Designing a minibinder against Maturase K

A strand edge offers backbone groups that need hydrogen-bond partners, while the side chains around it mix oily, polar and charged chemistry. Matching both at once is the problem posed by this site on Maturase K from Rotaria sp. Silwood2. All structures and binding effects described here are computed predictions, and none is measured.

The target sequence, which may be one domain of the protein: MSFISKLAFERYYTHIIIPNQHRIKSFYSSNLFVIDLIFTSSSIVSKFHRLETLILKNLESKYLGKILKYLTLLPHLFSLTIALVDCKSNKTTLYRQTFSLPVLKYCKLSYEECAEPESLLLIINKYITIEHMAIKNSFEFYELDALLTYVPQLRRFCGVIH

The starting binder, 77 residues long: NPEFERIEREKVAEAIEFVRERYPPDAELEVDSPILTEEKDGYIIAMFPVAVIVTLPDEPGDVLLFLTDKIVKRPLN

Structure prediction before any mutation:
């Protein structure tokens, strides 16, 4: 069920978000309806010209692909925090898409693996800009080794090795 | 609604704390925190967004937007 009507949020969108969207530097949301409305539309996302920090919590993994795709449109998105509410079995897609963000410097990912997670297989042919990474999940040694090979600018990493 | 007003104040305090971690203490702050409500199917539902406009001398103001996950659903009866 939707938590708030389209009409009530559209008034807020029209009176608060739209007049300031060119100036919004940080966006925090843990509301799935709002996240779905704003960050799954390329025409809306592209209007946040100055957005530097995005924090999305209580996010369902099914939204990740479209959201991360459209985040590539943001020219100044330096900091991304994503906390998933469900388990994630395909880590490769998550990291590949996150590493595709062109100017990202800080990345914090929080998720739980499903009971039978797929192995991490990274093939990335791009220059990776991430300098700080925090991942609230465990890694096998070969997975961490693969991940660190693709982030040559990394200055700080926080994670759990199992 | 006093419960909604308490929640709004709590979310404003959280947003201001976030701003204080990132901006000088003499930065000018303007806060806009409407309580968005809807009555549907015998319930009232509320959402508590917070926008903080941070203004520094000689710069356009930065807007920080916080959309809370605190959604309150209460029966009307």
């Amino acid at each position: 069920m939707s938590f708030i009507s389209k009409l009530a949020f559209e008034r807020y969108y029209t009176h608060i978000i739209i007049p300031n969207q060119h100036r919004i530097k940080s966006f925090y949301s843990s509301n799935l309806f709002v996240i779905d409305l704003i960050f799954t539309s390329s025409s809306i996302v592209s209007k946040f010209h100055r957005l530097e920090t995005l924090i999305l919590k209580n996010l369902e993994s099914k939204y990740l692909g479209k959201i991360l795709k459209y985040l590539t449109l943001l020219p100044h998105l330096f900091s991304l925090t994503i906390a998933l509410v469900d388990c994630k079995s395909n880590k490769t897609t998550l990291y590949r898409q996150t590493f595709s963000l062109p100017v990202l410097k800080y990345c914090k990912l929080s998720y739980e693996e499903c009971a039978e997670p797929e192995s991490l297989l990274l093939i990335i042919n791009k220059y990776i800009t991430i300098e700080h990474m925090a991942i609230k999940n465990s890694f096998e040694f070969y997975e961490l080794d693969a991940l660190l090979t693709y982030v040559p600018q990394l200055r700080r990493f926080c994670g759990v090795i199992h | 609604n006093p419960e909604f007003e308490r929640i709004e104040r709590e979310k404003v305090a959280e947003a201001i704390e976030f701003v204080r971690e990132r901006y000088p203490p003499d930065a000018e702050l303007e806060v806009d925190s409407p309580i968005l409500t809807e009555e549907k199917d015998g319930y009232i539902i509320a959402m508590f967004p917070v926008a903080v406009i941070v203004t520094l001398p000689d710069e356009p103001g930065d807007v920080l937007l916080f959309l809370t996950d605190k959604i309150v659903k209460r029966p009307l009866n």

In the starting model, the binder's fourth strand pairs with the target backbone between Arg23 and Ser30, using binder Val63, Leu65 and Leu67. Its second and third strands meet target Phe3, Ile4, Ser5 and Tyr12, and its first helix reaches target Ile55. Each variant makes one binder mutation in the reference, meaning the best design so far. A mutation is carried forward only when its variant becomes the reference.

1. What does p.Ile71Ala do in the fourth strand? Result: it is predicted to be neutral. Alanine still touches target Phe3, as isoleucine does, although binder Leu36 loses contact with target Ile4. The larger side chain appears to add little here, and the starting design remains the reference.

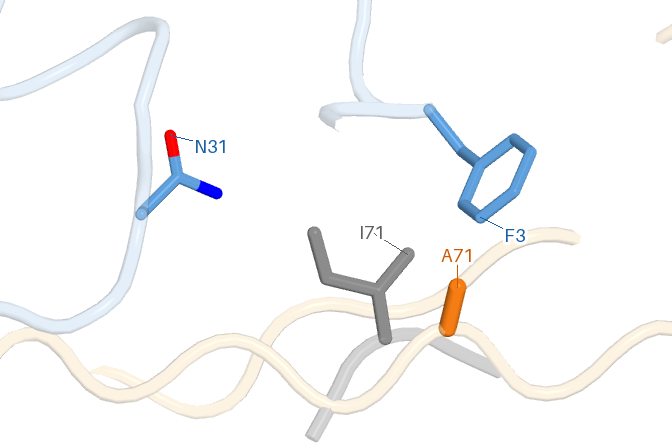
p.Ile71Ala beside target Phe3 and Asn31, with the old side chain gray, the new one orange and target residues blue. The close-ups each come from a single predicted structure, whose polar contacts are dashed; the text counts only contacts that most of the models share.

2. How does p.Leu65Val fare, midway along the paired strand? Result: predicted binding is about the same. Leucine lies against target Tyr12, Ile17 and Phe27, whereas valine meets Ile24 and Phe27 and keeps the backbone bonds to Ser26 and Tyr28. Binder Leu67 loses its backbone bond to target Ser30, yet a smaller hydrocarbon seems adequate.

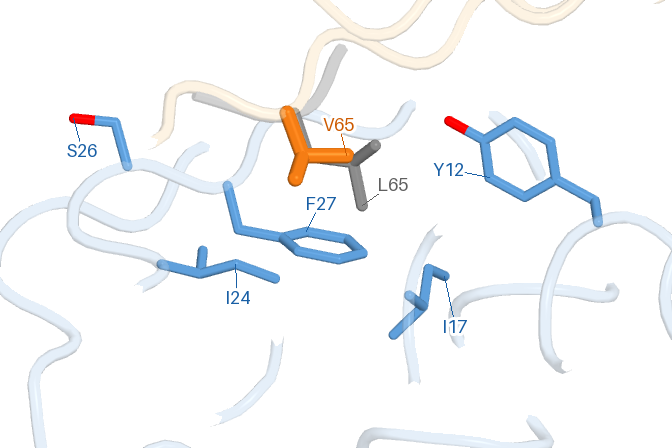
p.Leu65Val among target Tyr12, Ile17, Ile24 and Phe27.

3. What happens when p.Val50Glu puts an acid in the third strand? Result: the variant is predicted to bind far worse. Valine only grazes target Tyr12, but with glutamate the complex cannot be modelled reliably. So slight a contact does not explain the loss; the charge may disturb the binder's own packing.

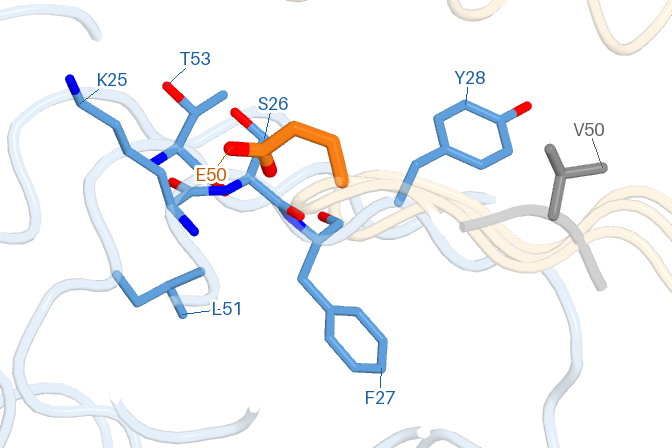
p.Val50Glu laid onto the earlier pose, near target Lys25 to Tyr28, Leu51 and Thr53.

4. What follows from reversing a charge in the second strand with p.Glu38Lys? Result: the mutation is predicted to be deleterious. Glutamate hydrogen-bonds to the backbone and side chain of target Ser5, and the lysine variant has no dependable placement. Lysine's charged amine cannot accept hydrogen bonds, which may account for the difference.

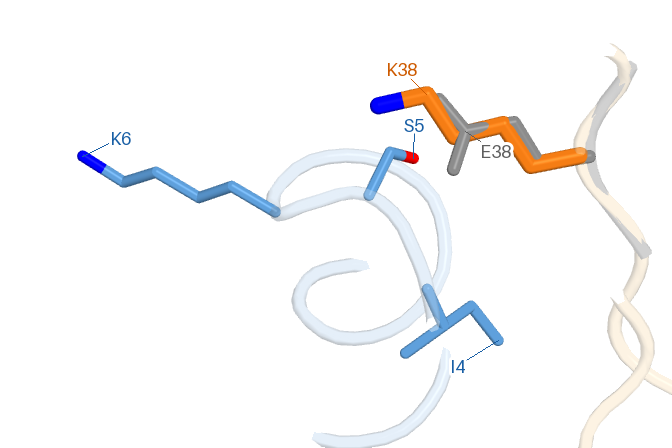
p.Glu38Lys laid onto the earlier pose, beside target Ile4, Ser5 and Lys6.

5. How does the fourth strand respond to p.Leu67Ser? Result: far weaker binding is predicted. Leucine sits among target Tyr12, Phe27, Ser29 and Val34, while its backbone pairs with Tyr28 and Ser30. Serine yields no convincing complex, probably because a small polar group cannot fill this largely nonpolar space.

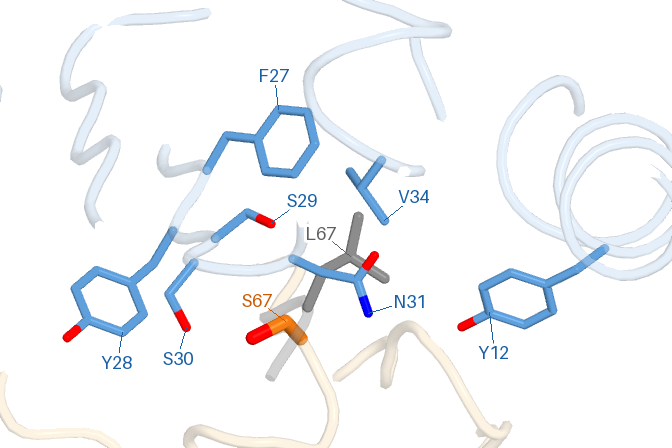
p.Leu67Ser among target Tyr12, Phe27, Ser29 and Val34.

6. What about p.Phe66Pro, one position earlier? Result: it is predicted to be strongly deleterious. Phenylalanine rests against target Tyr28, and with proline the bound arrangement is uncertain. Proline removes the aromatic ring, restricts the backbone and lacks an amide hydrogen, so it plausibly distorts the strand that pairs with the target.

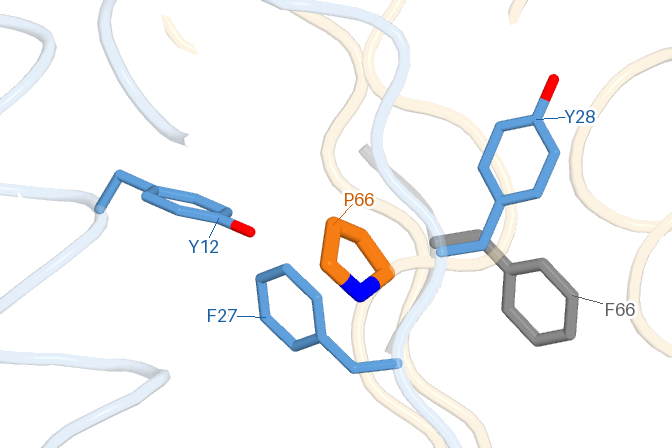
p.Phe66Pro near target Tyr12, Phe27 and Tyr28.

7. What does p.Pro49Val do in the third strand? Result: the variant is predicted to bind better and becomes the reference. Both residues touch target Tyr12, and binder Asp69 stops packing against target Ser30, so the contacts do not explain the gain. Valine generally suits strands better than proline and may steady the binder's sheet.

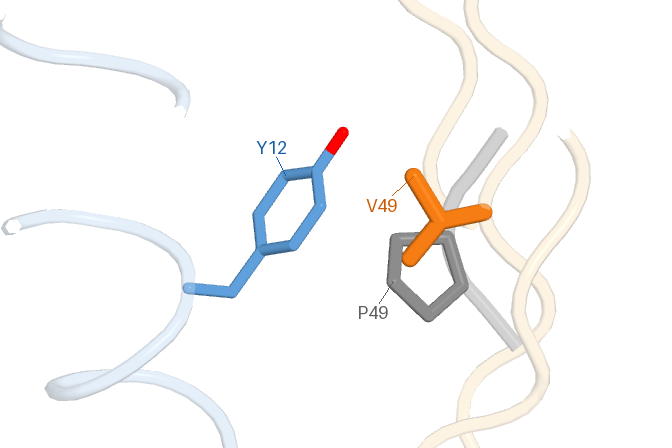
p.Pro49Val beside target Tyr12.

8. How does an aromatic ring fare at the same position, in p.Val49Tyr? Result: the variant is predicted to bind far more weakly. Valine fits against target Tyr12, whereas tyrosine leaves the binder without a reliable position. Since tyrosine also suits strands, its bulk is the likelier problem. Binder Val49 stays.

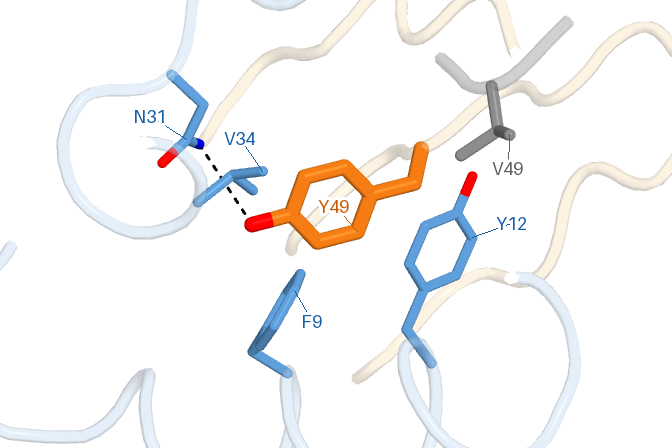
p.Val49Tyr near target Phe9, Tyr12, Asn31 and Val34.

9. What is the effect of p.Phe18Leu in the first helix? Result: it is predicted to be deleterious. Phenylalanine contacts target Ile55, but leucine only brushes target Tyr28, and the binder shifts. Binder Glu59 gains a salt bridge to target Lys25, while binder Met47 loses target Phe9 and Val34. The ring may help set the binder's orientation.

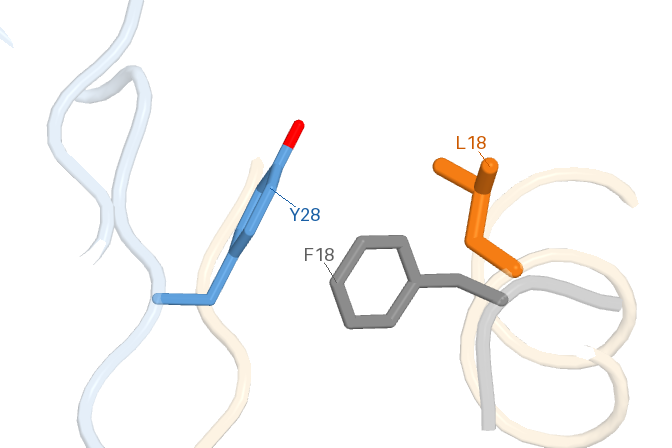
p.Phe18Leu near target Tyr28, with the old binder laid onto the new pose.

10. And the same exchange in the fourth strand, p.Phe66Leu? Result: this variant is predicted to bind worse. Either side chain contacts target Tyr28, so no lost partner explains the outcome. A flat aromatic ring may cover the tyrosine better than a branched chain does.

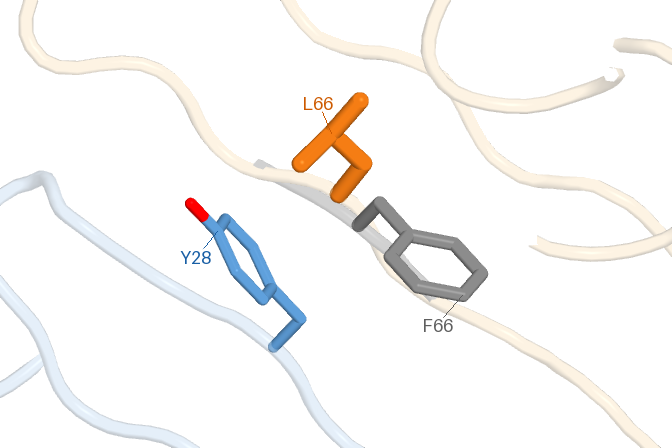
p.Phe66Leu beside target Tyr28.

11. What happens when p.Leu64His brings a polar ring to the paired strand? Result: the variant is predicted to bind far more tightly and becomes the reference, retaining Val49. Leucine merely rests on target Ser26; histidine keeps that contact and adds a hydrogen bond. Binder Phe18 also gains contacts with target Ser26 and Thr53. A polar partner for the serine and closer helix packing probably both contribute.

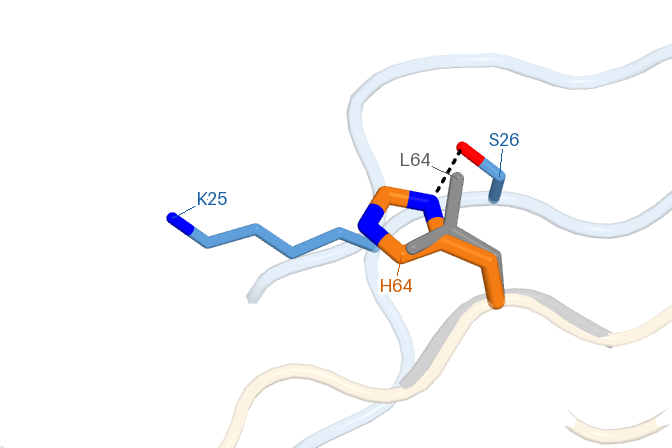
p.Leu64His beside target Lys25 and Ser26.

12. How does a hydroxyl compare there, in p.His64Thr? Result: the mutation is predicted to be strongly deleterious. Threonine touches target Ser26 without the hydrogen bond. The binder shifts, and its Phe18 trades target Ser26 and Thr53 for Tyr28. Polarity alone seems insufficient without histidine's reach and shape, so His64 stays.

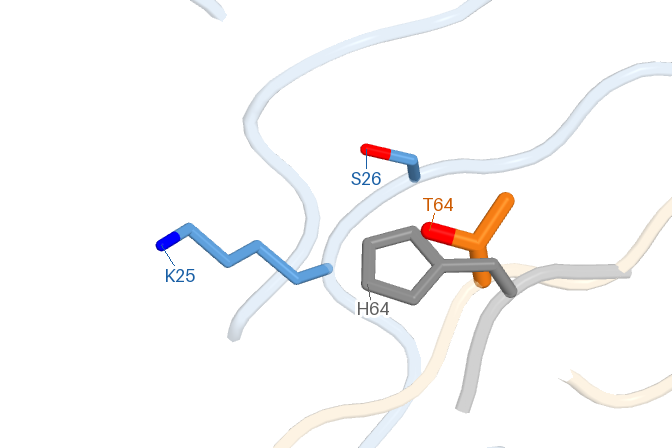
p.His64Thr beside target Lys25 and Ser26.

13. What does a positive charge do next door, in p.Leu65Lys? Result: predicted binding is far worse. Leucine here contacts target Ile17 and Phe27. Lysine keeps Phe27 and the strand pairing, exchanges Ile17 for target Ile16 and Ile24, and hydrogen-bonds to the Ile16 backbone. Binder Val49 also loses target Tyr12. Burying a charge among oily groups probably costs more than the new bond repays.

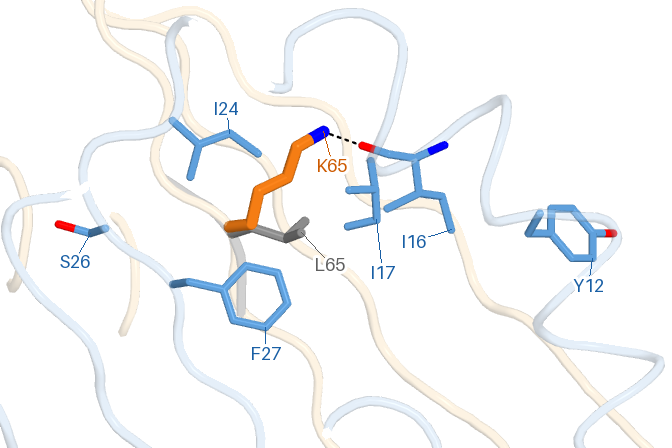
p.Leu65Lys among target Ile16, Ile17, Ile24 and Phe27.

14. How does p.Asp69Met fare, farther along that strand? Result: the variant is predicted to bind more weakly. In the reference, aspartate hydrogen-bonds to target Asn31; methionine lies against target Asn31 and Phe33 without that bond. The binder moves, and its Phe18 leaves target Ser26 and Thr53. The polar contact may help hold the alignment.

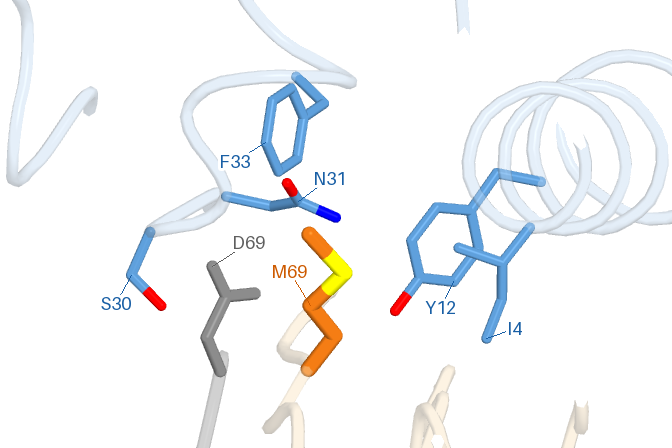
p.Asp69Met near target Ser30, Asn31 and Phe33.

15. What comes of a larger side chain in the fourth strand, with p.Ile71Tyr? Result: it is predicted to be neutral. Isoleucine has no lasting target contact in this reference. Tyrosine touches target Ser2 and hydrogen-bonds to the backbone of Met1 and Phe3. That end of the target may be too mobile for these bonds to add much.

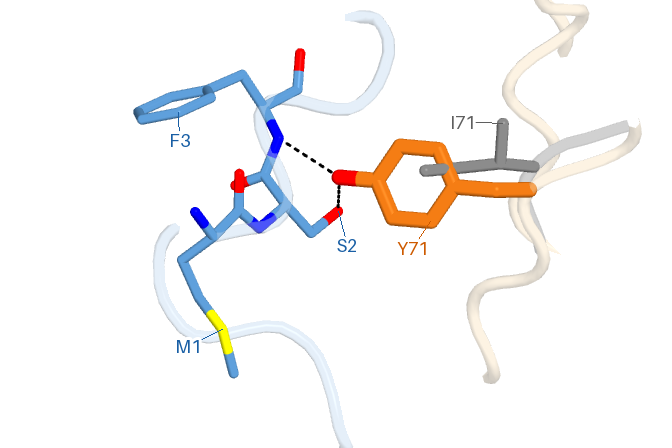
p.Ile71Tyr beside target Met1, Ser2 and Phe3.

16. What does moving a branch point do, in the third-strand mutation p.Ile53Leu? Result: predicted binding is essentially unchanged. Both isomers only skim target Arg23, which suggests that the interface makes little distinction between their shapes.

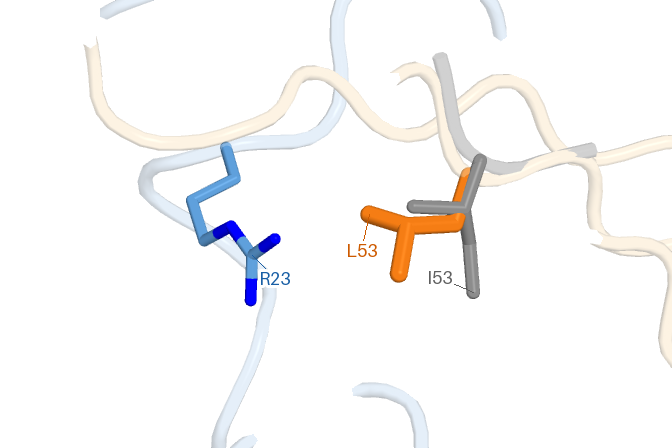
p.Ile53Leu near target Arg23.

17. How does the second strand respond to an acid, in p.Leu36Glu? Result: the mutation is predicted to be neutral. Leucine contacts target Ala8, Phe9 and Tyr12, while glutamate scarcely reaches target Ile4. Binder Met47 and Leu67 both gain target Tyr12 while losing other contacts, a rearrangement that may compensate.

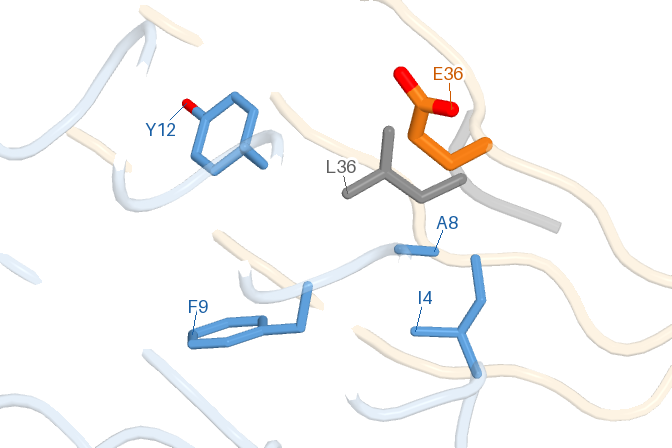
p.Leu36Glu near target Ile4, Ala8, Phe9 and Tyr12.

18. What does an uncharged amide do in the paired strand, with p.Leu65Gln? Result: the variant is predicted to bind far worse. Glutamine keeps leucine's backbone bonds and its contacts with target Ile17 and Phe27, and adds Ile24. However, binder Phe18 loses target Thr53, and binder Met47 loses target Phe9 and Asn31. Taken with valine and lysine, this suggests that the pocket disfavors polar groups even without a charge.

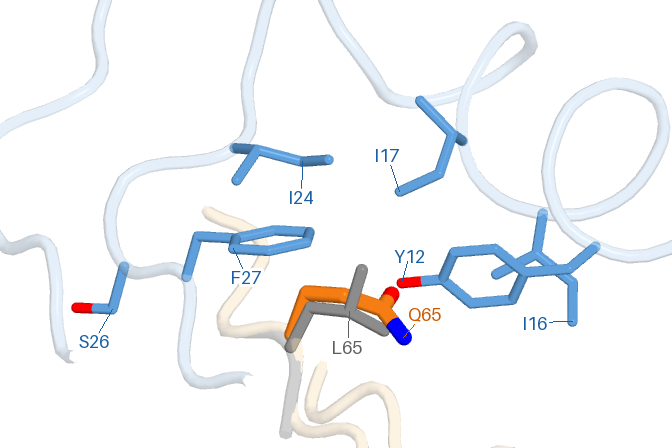
p.Leu65Gln among target Ile16, Ile17, Ile24 and Phe27.

The best design overall is variant 11, which carries p.Pro49Val and p.Leu64His. It is predicted to bind far better than the start, and its interface is modelled with confidence.

Its sequence: NPEFERIEREKVAEAIEFVRERYPPDAELEVDSPILTEEKDGYIIAMFVVAVIVTLPDEPGDVHLFLTDKIVKRPLN

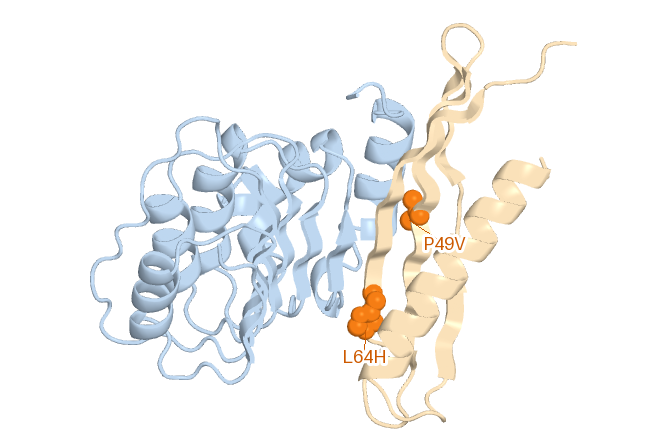
The final complex, with the target pale blue, the binder pale orange and the changed side chains, Val49 and His64, as orange spheres.

What does this target want from a binder? The predictions favor an unbroken strand that pairs with the target backbone through binder positions 63, 65 and 67. One face should be nonpolar, with leucine or valine at 65 and leucine at 67 around target Phe27. On the other face, they favor histidine at 64 to hydrogen-bond with target Ser26, and phenylalanine at 66 against target Tyr28.

Around that strand, the favored binder has a compact valine at 49 against target Tyr12, phenylalanine at 18 over target Ser26 and Thr53, glutamate at 38 near target Ser5, and aspartate at 69 bonded to target Asn31. Binder Met47 adds packing and binder Asp62 forms a salt bridge with target Lys25, though neither is tested by mutation. Binder positions 36, 53 and 71 tolerate the mutations tried, without gain.

The predictions argue against polar side chains at binder positions 65 and 67, proline at 66, glutamate at 50, tyrosine at 49 and threonine at 64. Smaller but clear predicted losses come with lysine at 38, methionine at 69, and leucine in place of the rings at 18 and 66.